Shaping a minibinder against an N-acetyltransferase domain

The starting design is a 65-residue minibinder that lays a three-stranded sheet against its target, an N-acetyltransferase domain-containing protein from Hyphomicrobiales. All structures and binding changes here come from computer prediction, not laboratory measurement.

Target: MISKRPAIETDKPFLVWLEEACMREYAVALWGSWSPHLNARNSIDDCQIIANDGHDVGCVTVEKHSDHLWLDELFIEPAFQRRGIGSKILWSVIADAEGLETPLRLSVLTTNPALDFYLRHGFRIHQETAERQYLVRQCDPAAIRVVTQL

Starting binder: MSDFDAELQEVLSDFLSRIVGMSEEEVEEYFQENLPGSDVFEFYDEDGKEKYLLEYNGDWYLIIR

Modelled complex:
Amino acid sequence: MISKRPAIETDKPFLVWLEEACMREYAVALWGSWSPHLNARNSIDDCQIIANDGHDVGCVTVEKHSDHLWLDELFIEPAFQRRGIGSKILWSVIADAEGLETPLRLSVLTTNPALDFYLRHGFRIHQETAERQYLVRQCDPAAIRVVTQL
Amino acid sequence: MSDFDAELQEVLSDFLSRIVGMSEEEVEEYFQENLPGSDVFEFYDEDGKEKYLLEYNGDWYLIIR
Repeated sequence: MISKRPAIETDKPFLVWLEEACMREYAVALWGSWSPHLNARNSIDDCQIIANDGHDVGCVTVEKHSDHLWLDELFIEPAFQRRGIGSKILWSVIADAEGLETPLRLSVLTTNPALDFYLRHGFRIHQETAERQYLVRQCDPAAIRVVTQL
Repeated sequence: MSDFDAELQEVLSDFLSRIVGMSEEEVEEYFQENLPGSDVFEFYDEDGKEKYLLEYNGDWYLIIR
């Protein structure tokens, strides 16, 4: 069973390792070096740990802005990739955006092959730079049907 | 509304009536039995409210307790 929980300070060594495991190759391909993003951060307040059958396997970080949600990080450790975990977590973030009636935005390094993953989930490229592709998914009420007790 | 949609609606309504006290394994077993081919997972929002995301026949359903 896949679950999410808020990150706490003792999760930081895992998060540092996870970022490197997921991103180092693409950063080196782009800049020729690796500079961990997490070391520049003072806070993990919006970060959630992803667990699969009680094992920590990833993280997701979503920032709420006045006119959109920003998906800052979605990392699944390499050994657990290609099992649908990333898609399930992304759909939970999409569901949150749909409930708030707001777009979902993110960026991907141009060297990172995750672009196709996001395109399959209804994201589109709205801006590109030499380093990043900026993506947006608009609300689509037909994509998720809400069921509540009456 | 099609007969298929009506059956799905009946299953989801029944699930919502029974959900109190079900474990994660019991929820998975319920959907395996009542909607073969579906995939369900549980998550909690910021307020700790329990939610389920269900995929069935290419469609996604957000089930709120």

The binder's third strand pairs with target Arg145 and Val147 through backbone hydrogen bonds from Trp60, Leu62 and Ile64. Its sheet covers a target helix: Leu53 and Trp60 meet target Trp91, Phe41 and Asp39 meet target Lys88, and Leu62 meets target Ala95. From the binder's first helix, Leu12 and Leu16 reach the target's C-terminal tail.

Each round changes the incumbent, the best binder so far, and is judged against it.

Problem 1. What happens when p.Glu24Phe, in the second helix, accompanies p.Leu53Ile, in the middle strand?

Solution. The pair underperforms in silico. Glu24 lay against target Met1 and Leu53 against target Trp91, but the variant cannot be placed reliably, so neither change can be singled out.

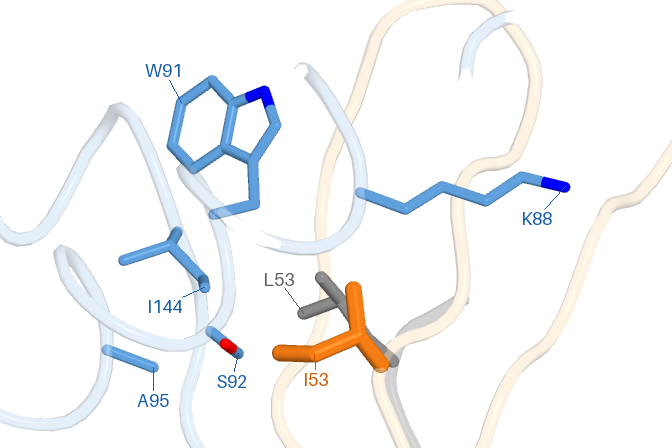
The p.Leu53Ile change near target Trp91 and Ser92, with the old side chain gray, the new one orange and target residues blue. Throughout, dashed lines are the polar contacts of just the one model drawn; the discussion ignores those that don't recur across predictions.

Problem 2. Can the third strand rearrange its aromatic rings through p.Trp60Phe and p.Leu62Trp?

Solution. Predicted affinity is lower. Both original residues combined strand pairing with packing on the target helix, and the new binding mode is uncertain. Tryptophan may be too bulky opposite target Ala95, though it is not tested alone.

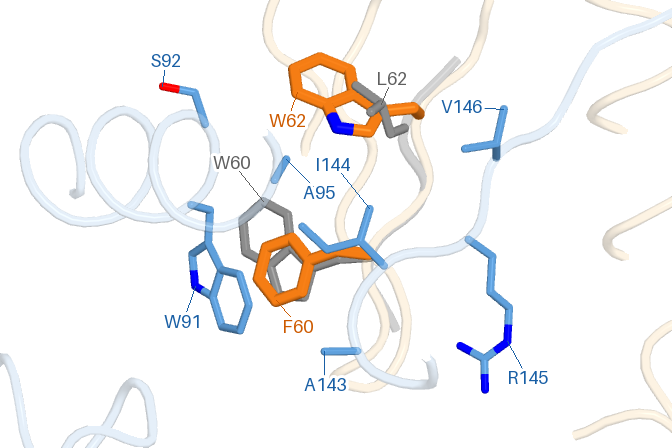
The p.Trp60Phe and p.Leu62Trp changes beside target Trp91, Ala95 and Arg145.

Problem 3. What does p.Glu46Ile do in the loop after the first strand?

Solution. The change is computed to be favorable and enters the incumbent. Glutamate had no stable partner, whereas isoleucine rests against target Lys64 and Asp96 and makes a backbone hydrogen bond to the latter. Replacing an acid with a hydrophobic group plausibly lets the loop settle beside that aspartate, although binder Asp45 now approaches the same negative charge.

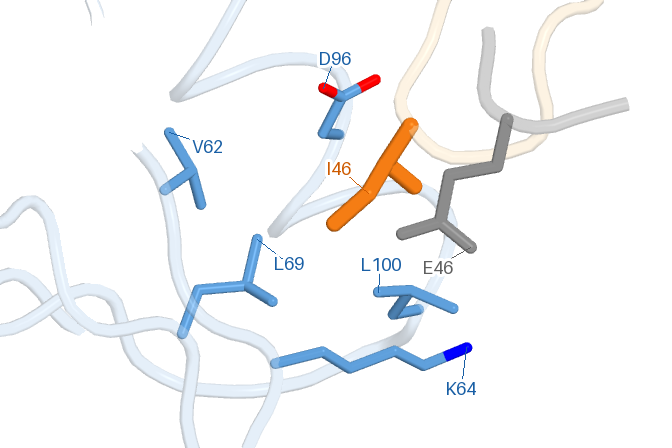
The p.Glu46Ile change near target Lys64 and Asp96, with the old binder laid onto the new pose.

Problem 4. How much does one carbon matter in p.Leu53Val?

Solution. This variant is predicted to bind far more weakly. Valine still touches target Trp91 and Ser92, as leucine did, but binder Ile46 loses its hold on target Asp96. The shorter, beta-branched side chain may shift how the sheet sits.

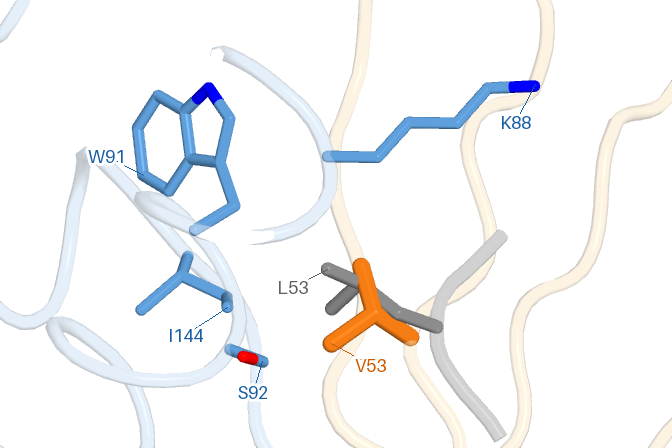
The p.Leu53Val change facing target Trp91 and Ser92.

Problem 5. How does the loop respond to p.Ile46Tyr?

Solution. Predicted affinity falls. Tyrosine keeps contact with target Asp96 and reaches target Leu100, but gives up the backbone hydrogen bond and the packing on target Lys64. A compact side chain seems to fit better.

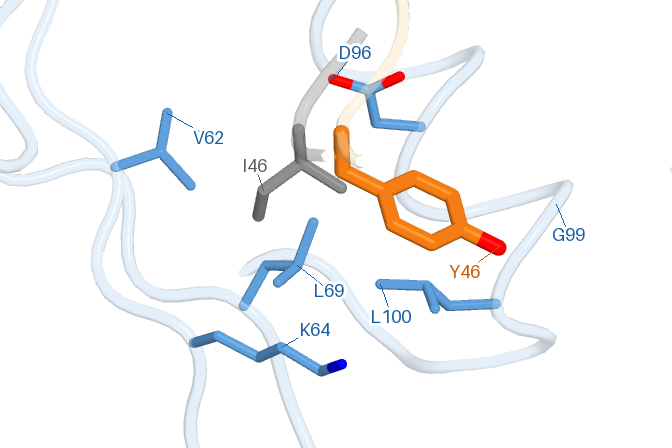
The p.Ile46Tyr change among target Lys64, Asp96 and Leu100.

Problem 6. What follows from p.Leu12Glu and p.Leu16Ile in the first helix?

Solution. The pair is computed to be strongly unfavorable. Position 12 now presents a charge to hydrophobic target Val147. Position 16 trades target Thr148 for Val147 and loses a backbone hydrogen bond to target Gln149, while binder Phe41 slips off target Ile2 and Ile89. Either change could be responsible.

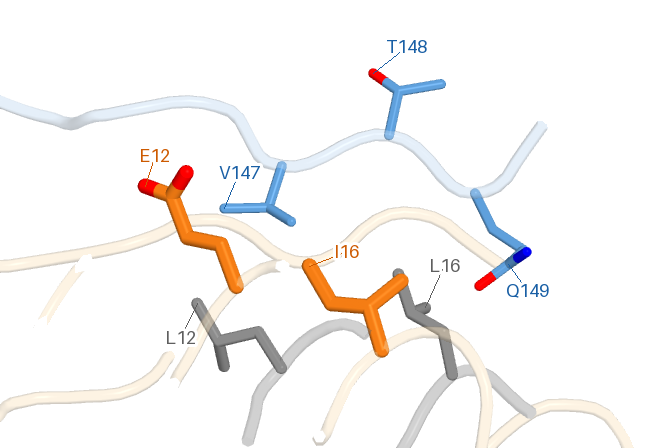
The p.Leu12Glu and p.Leu16Ile changes beside target Val147, Thr148 and Gln149.

Problem 7. What does a ring do in the loop, with p.Asp47Phe?

Solution. Predicted affinity is essentially unchanged, and the incumbent stays. Aspartate only grazed target Lys64, while phenylalanine lies against both it and target Leu100. Binder Ile46 and Phe41 lose contacts, however, which may cancel the gain.

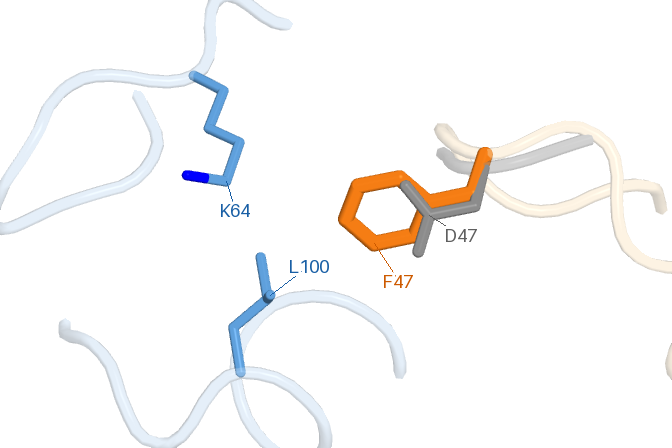
The p.Asp47Phe change near target Lys64 and Leu100.

Problem 8. How do p.Leu16Phe and the first-strand change p.Phe41Tyr fare together?

Solution. They underperform in silico. Phe16 adds contact with target Val147 but lacks the hydrogen bond to target Gln149. Phe41 touched target Ile2, Lys88, Ile89 and Ser92, whereas tyrosine retains only Lys88. Its hydroxyl may suit the isoleucines poorly, though the effects are not separated.

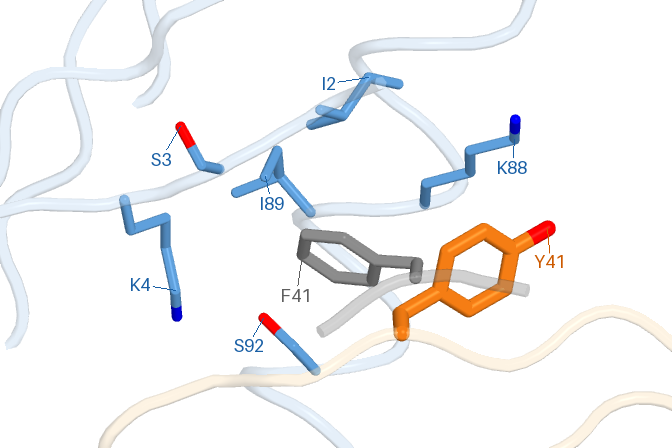
The p.Phe41Tyr change near target Ile2, Lys88 and Ile89.

Problem 9. What about p.Leu53Tyr with p.Arg65Tyr at the binder's C-terminus?

Solution. Much weaker binding is predicted. Tyr53 keeps target Ser92 but loses Trp91, and binder Leu62 leaves target Ala95, suggesting that the ring disturbs central packing. Position 65 only brushed target Gln149 and now has no lasting contact.

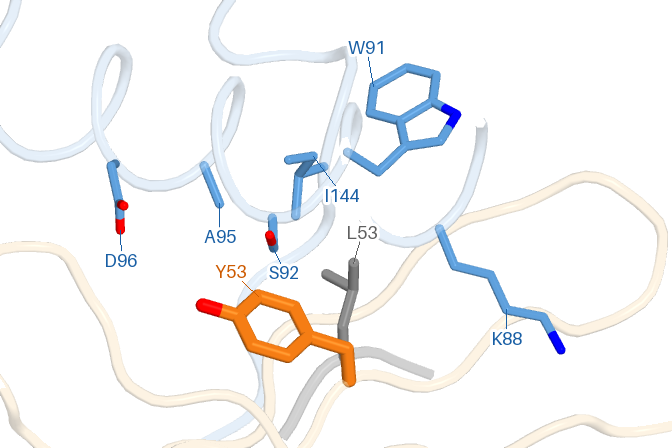
The p.Leu53Tyr change near target Trp91, Ser92 and Ala95.

Problem 10. How does the sheet take p.Glu42Thr and p.Trp60Ile?

Solution. The pair outperforms in silico, and both changes are kept. Ile60 preserves the contact with target Trp91 and the pairing with target Arg145, and also meets target Ile144. Thr42 gives up a marginal contact with target Ile2. Both new residues favor strands and may steady the sheet, but their contributions remain unresolved.

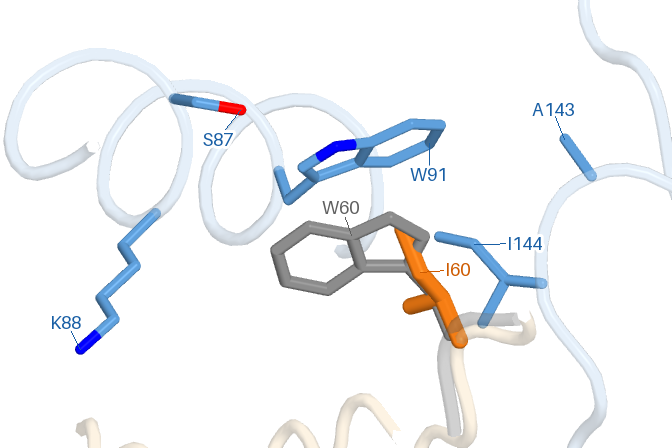
The p.Trp60Ile change beside target Trp91 and Ile144.

Problem 11. What comes of p.Ser2Phe near the N-terminus and p.Glu55Phe in the middle strand?

Solution. The design is predicted to bind more tightly and becomes the incumbent. Position 2 has no settled contact before or after. Glu55 had none either, but Phe55 lies against target Lys88 and Trp91. A ring suits lysine's hydrocarbon stem and tryptophan's flat face, making this the likelier, though unproven, source of improvement.

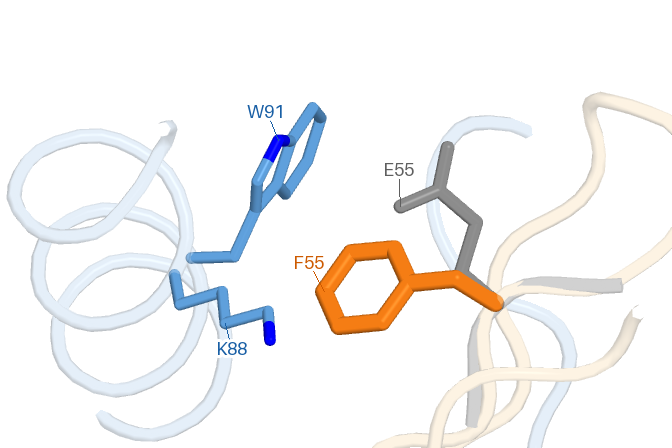
The p.Glu55Phe change beside target Lys88 and Trp91.

Problem 12. What happens with the polar changes p.Leu16Lys and p.Ile46Ser?

Solution. Predicted affinity drops sharply. Lys16 only skims the target tail that leucine pressed against, and Ser46 releases target Lys64 and Asp96. Binder Ile64 also loses its strand pairing with target Val147. Both flanks of the interface appear to loosen.

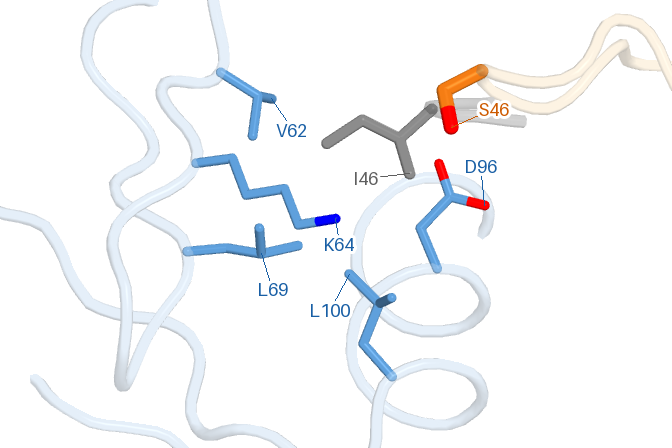
The p.Ile46Ser change near target Lys64 and Asp96.

Problem 13. Does p.Phe4Leu matter, just ahead of the first helix?

Solution. The change is computed to be neutral and is not kept. Phenylalanine had come to rest on target Val147, and leucine makes no consistent contact, so that interaction seems dispensable.

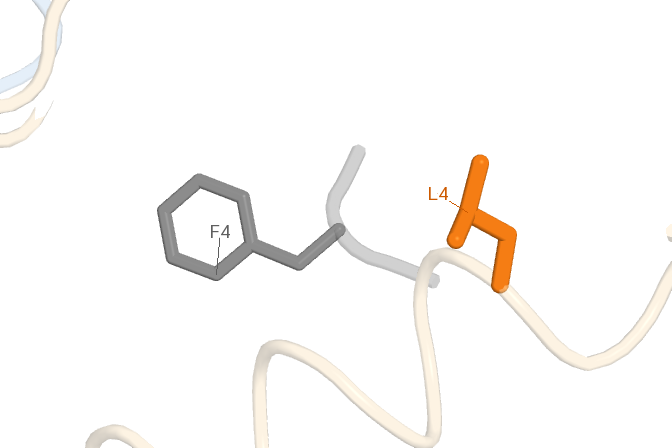
The p.Phe4Leu change, with the old binder laid onto the new pose and no target residue close enough to draw.

Problem 14. What does shortening an acid through p.Glu24Asp do?

Solution. The variant performs about equally in silico, leaving the incumbent in place. Both acids touch target Met1, so length seems to matter little here. Binder Ile46 gains a contact with target Leu69, without evident benefit.

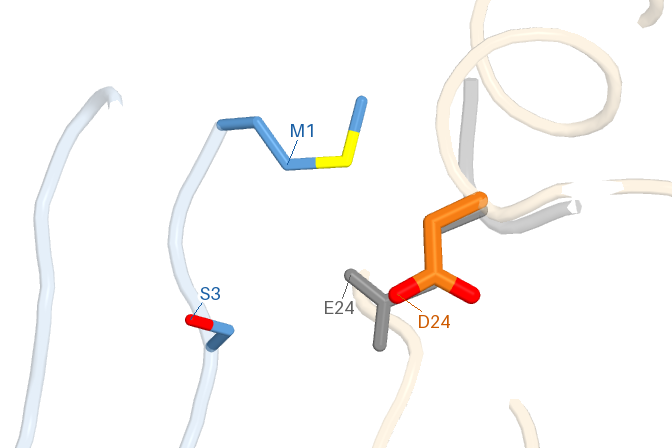
The p.Glu24Asp change near target Met1 and Ser3.

Problem 15. And if p.Glu24Asp comes with p.Glu10Lys in the first helix?

Solution. Predicted affinity again holds level, and neither change is kept. Asp24 still meets target Met1. Position 10 stays clear of the target with either charge, which probably explains the tolerance.

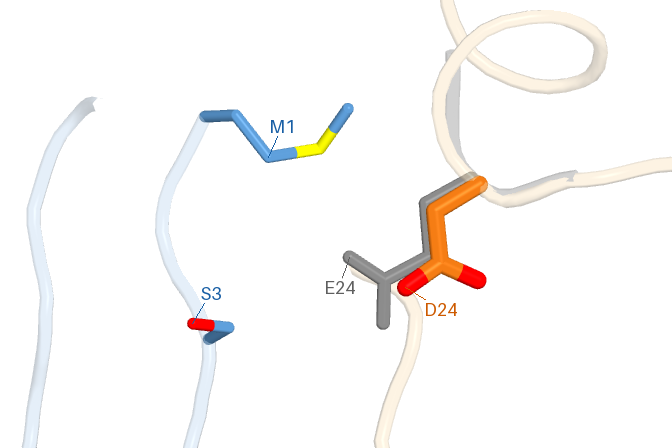
The p.Glu24Asp change beside target Met1 and Ser3.

Problem 16. What results from p.Phe2Tyr together with p.Ile46Glu?

Solution. The combination is computed to be unfavorable. Tyr2 gains only a glancing contact with target Arg145. Glu46 loses the packing and hydrogen bond at target Asp96 and scarcely reaches target Lys64. Since this reverses round 3, position 46 is the likelier cause.

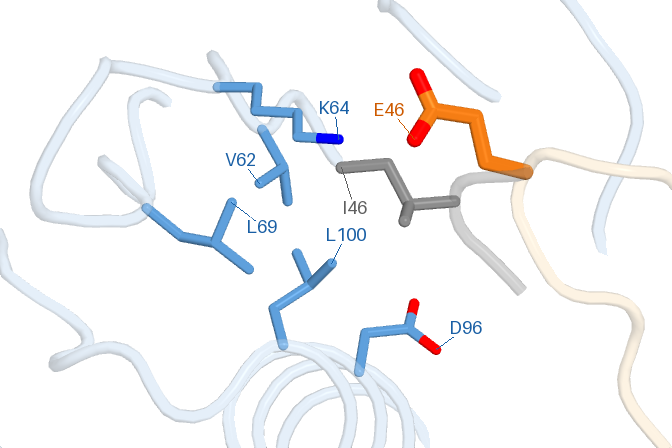
The p.Ile46Glu change near target Lys64 and Asp96.

Problem 17. How does the sheet respond to p.Phe41Arg and p.Phe55Tyr?

Solution. It underperforms by a wide margin in silico, and no dependable complex emerges. Both phenylalanines touched target Lys88, with Phe41 also covering target Ile2 and Ile89, and Phe55 covering target Trp91. Arginine could be repelled by the lysine, but the added hydroxyl may also contribute.

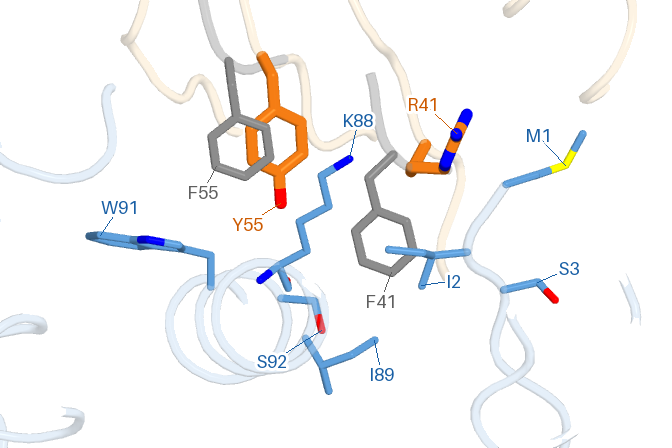
The p.Phe41Arg and p.Phe55Tyr changes around target Lys88, Ile89 and Trp91.

Problem 18. What do the smaller side chains of p.Leu53Val and p.Ile60Ala do?

Solution. Predicted affinity is far lower, and the binder's placement becomes uncertain. Both original residues leaned on target Trp91, so trimming them probably leaves it poorly covered. Valine was already costly alone in round 4, so alanine's share is unknown.

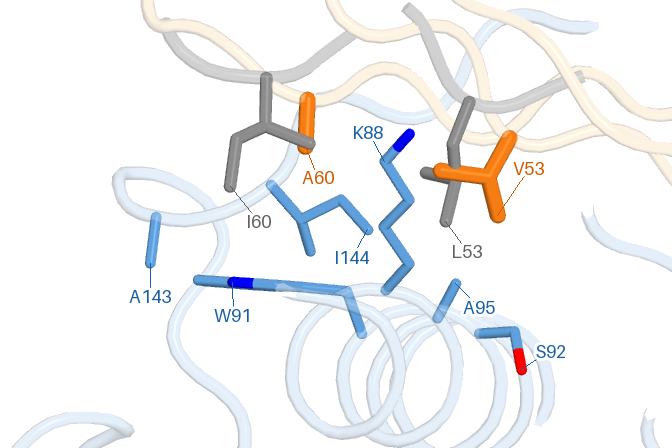
The p.Leu53Val and p.Ile60Ala changes around target Trp91 and Ile144.

Problem 19. What is the effect of p.Leu53Pro with p.Arg65Ser?

Solution. The variant is predicted to bind much more weakly, with no trustworthy docking. Arg65 only grazed target Thr148, whereas Leu53 sat against target Trp91 and Ser92. Proline lacks a backbone NH and likely disrupts the middle strand.

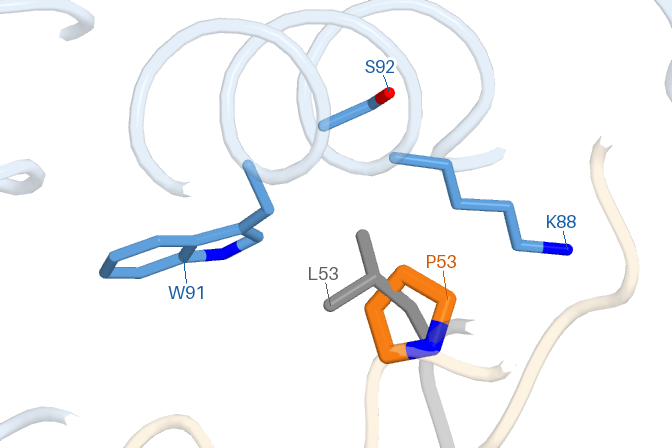
The p.Leu53Pro change near target Trp91 and Ser92.

The best design is the incumbent from round 11, carrying p.Ser2Phe, p.Glu42Thr, p.Glu46Ile, p.Glu55Phe and p.Trp60Ile. It far outperforms the starting binder in silico, and its interface is predicted with confidence.

Final binder: MFDFDAELQEVLSDFLSRIVGMSEEEVEEYFQENLPGSDVFTFYDIDGKEKYLLFYNGDIYLIIR

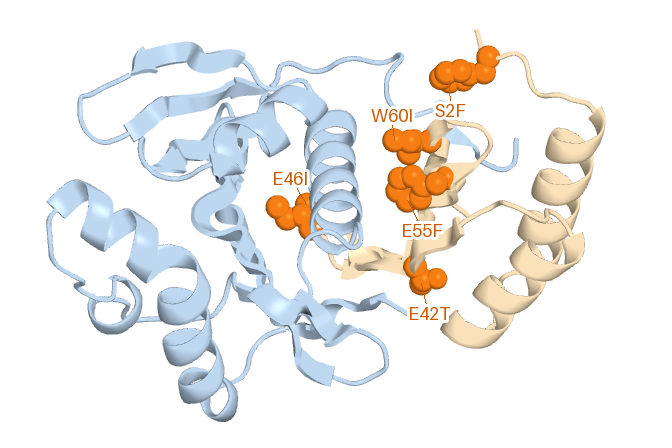
The final complex, with the target pale blue, the binder pale orange and side chains that differ from the start as orange spheres.

What does this target want? The predictions favor a binder strand, through positions 60, 62 and 64, paired with target Arg145 and Val147, and a hydrophobic sheet face over the target helix. Binder Leu53, Phe55 and Ile60 surround target Trp91, Leu62 covers target Ala95, and Phe41 meets target Ile2, Lys88 and Ile89. At the edges, they favor a compact hydrophobic residue at binder position 46, against target Lys64 and Asp96, and leucines at 12 and 16 along the target tail. Binder Asp39 and Asp59 form modelled salt bridges with target Lys88 and Arg145, though neither is varied.

The predictions argue against replacing binder Leu53, since every variant that does so underperforms, and against tyrosine at 46. With less certainty, because the changes come in pairs, they disfavor polar or charged residues at binder positions 12, 16, 41 and 46, and extra bulk at 62. Binder positions 4, 10, 24 and 47 tolerate the neutral alternatives described, and a new contact alone is no guarantee of higher predicted affinity.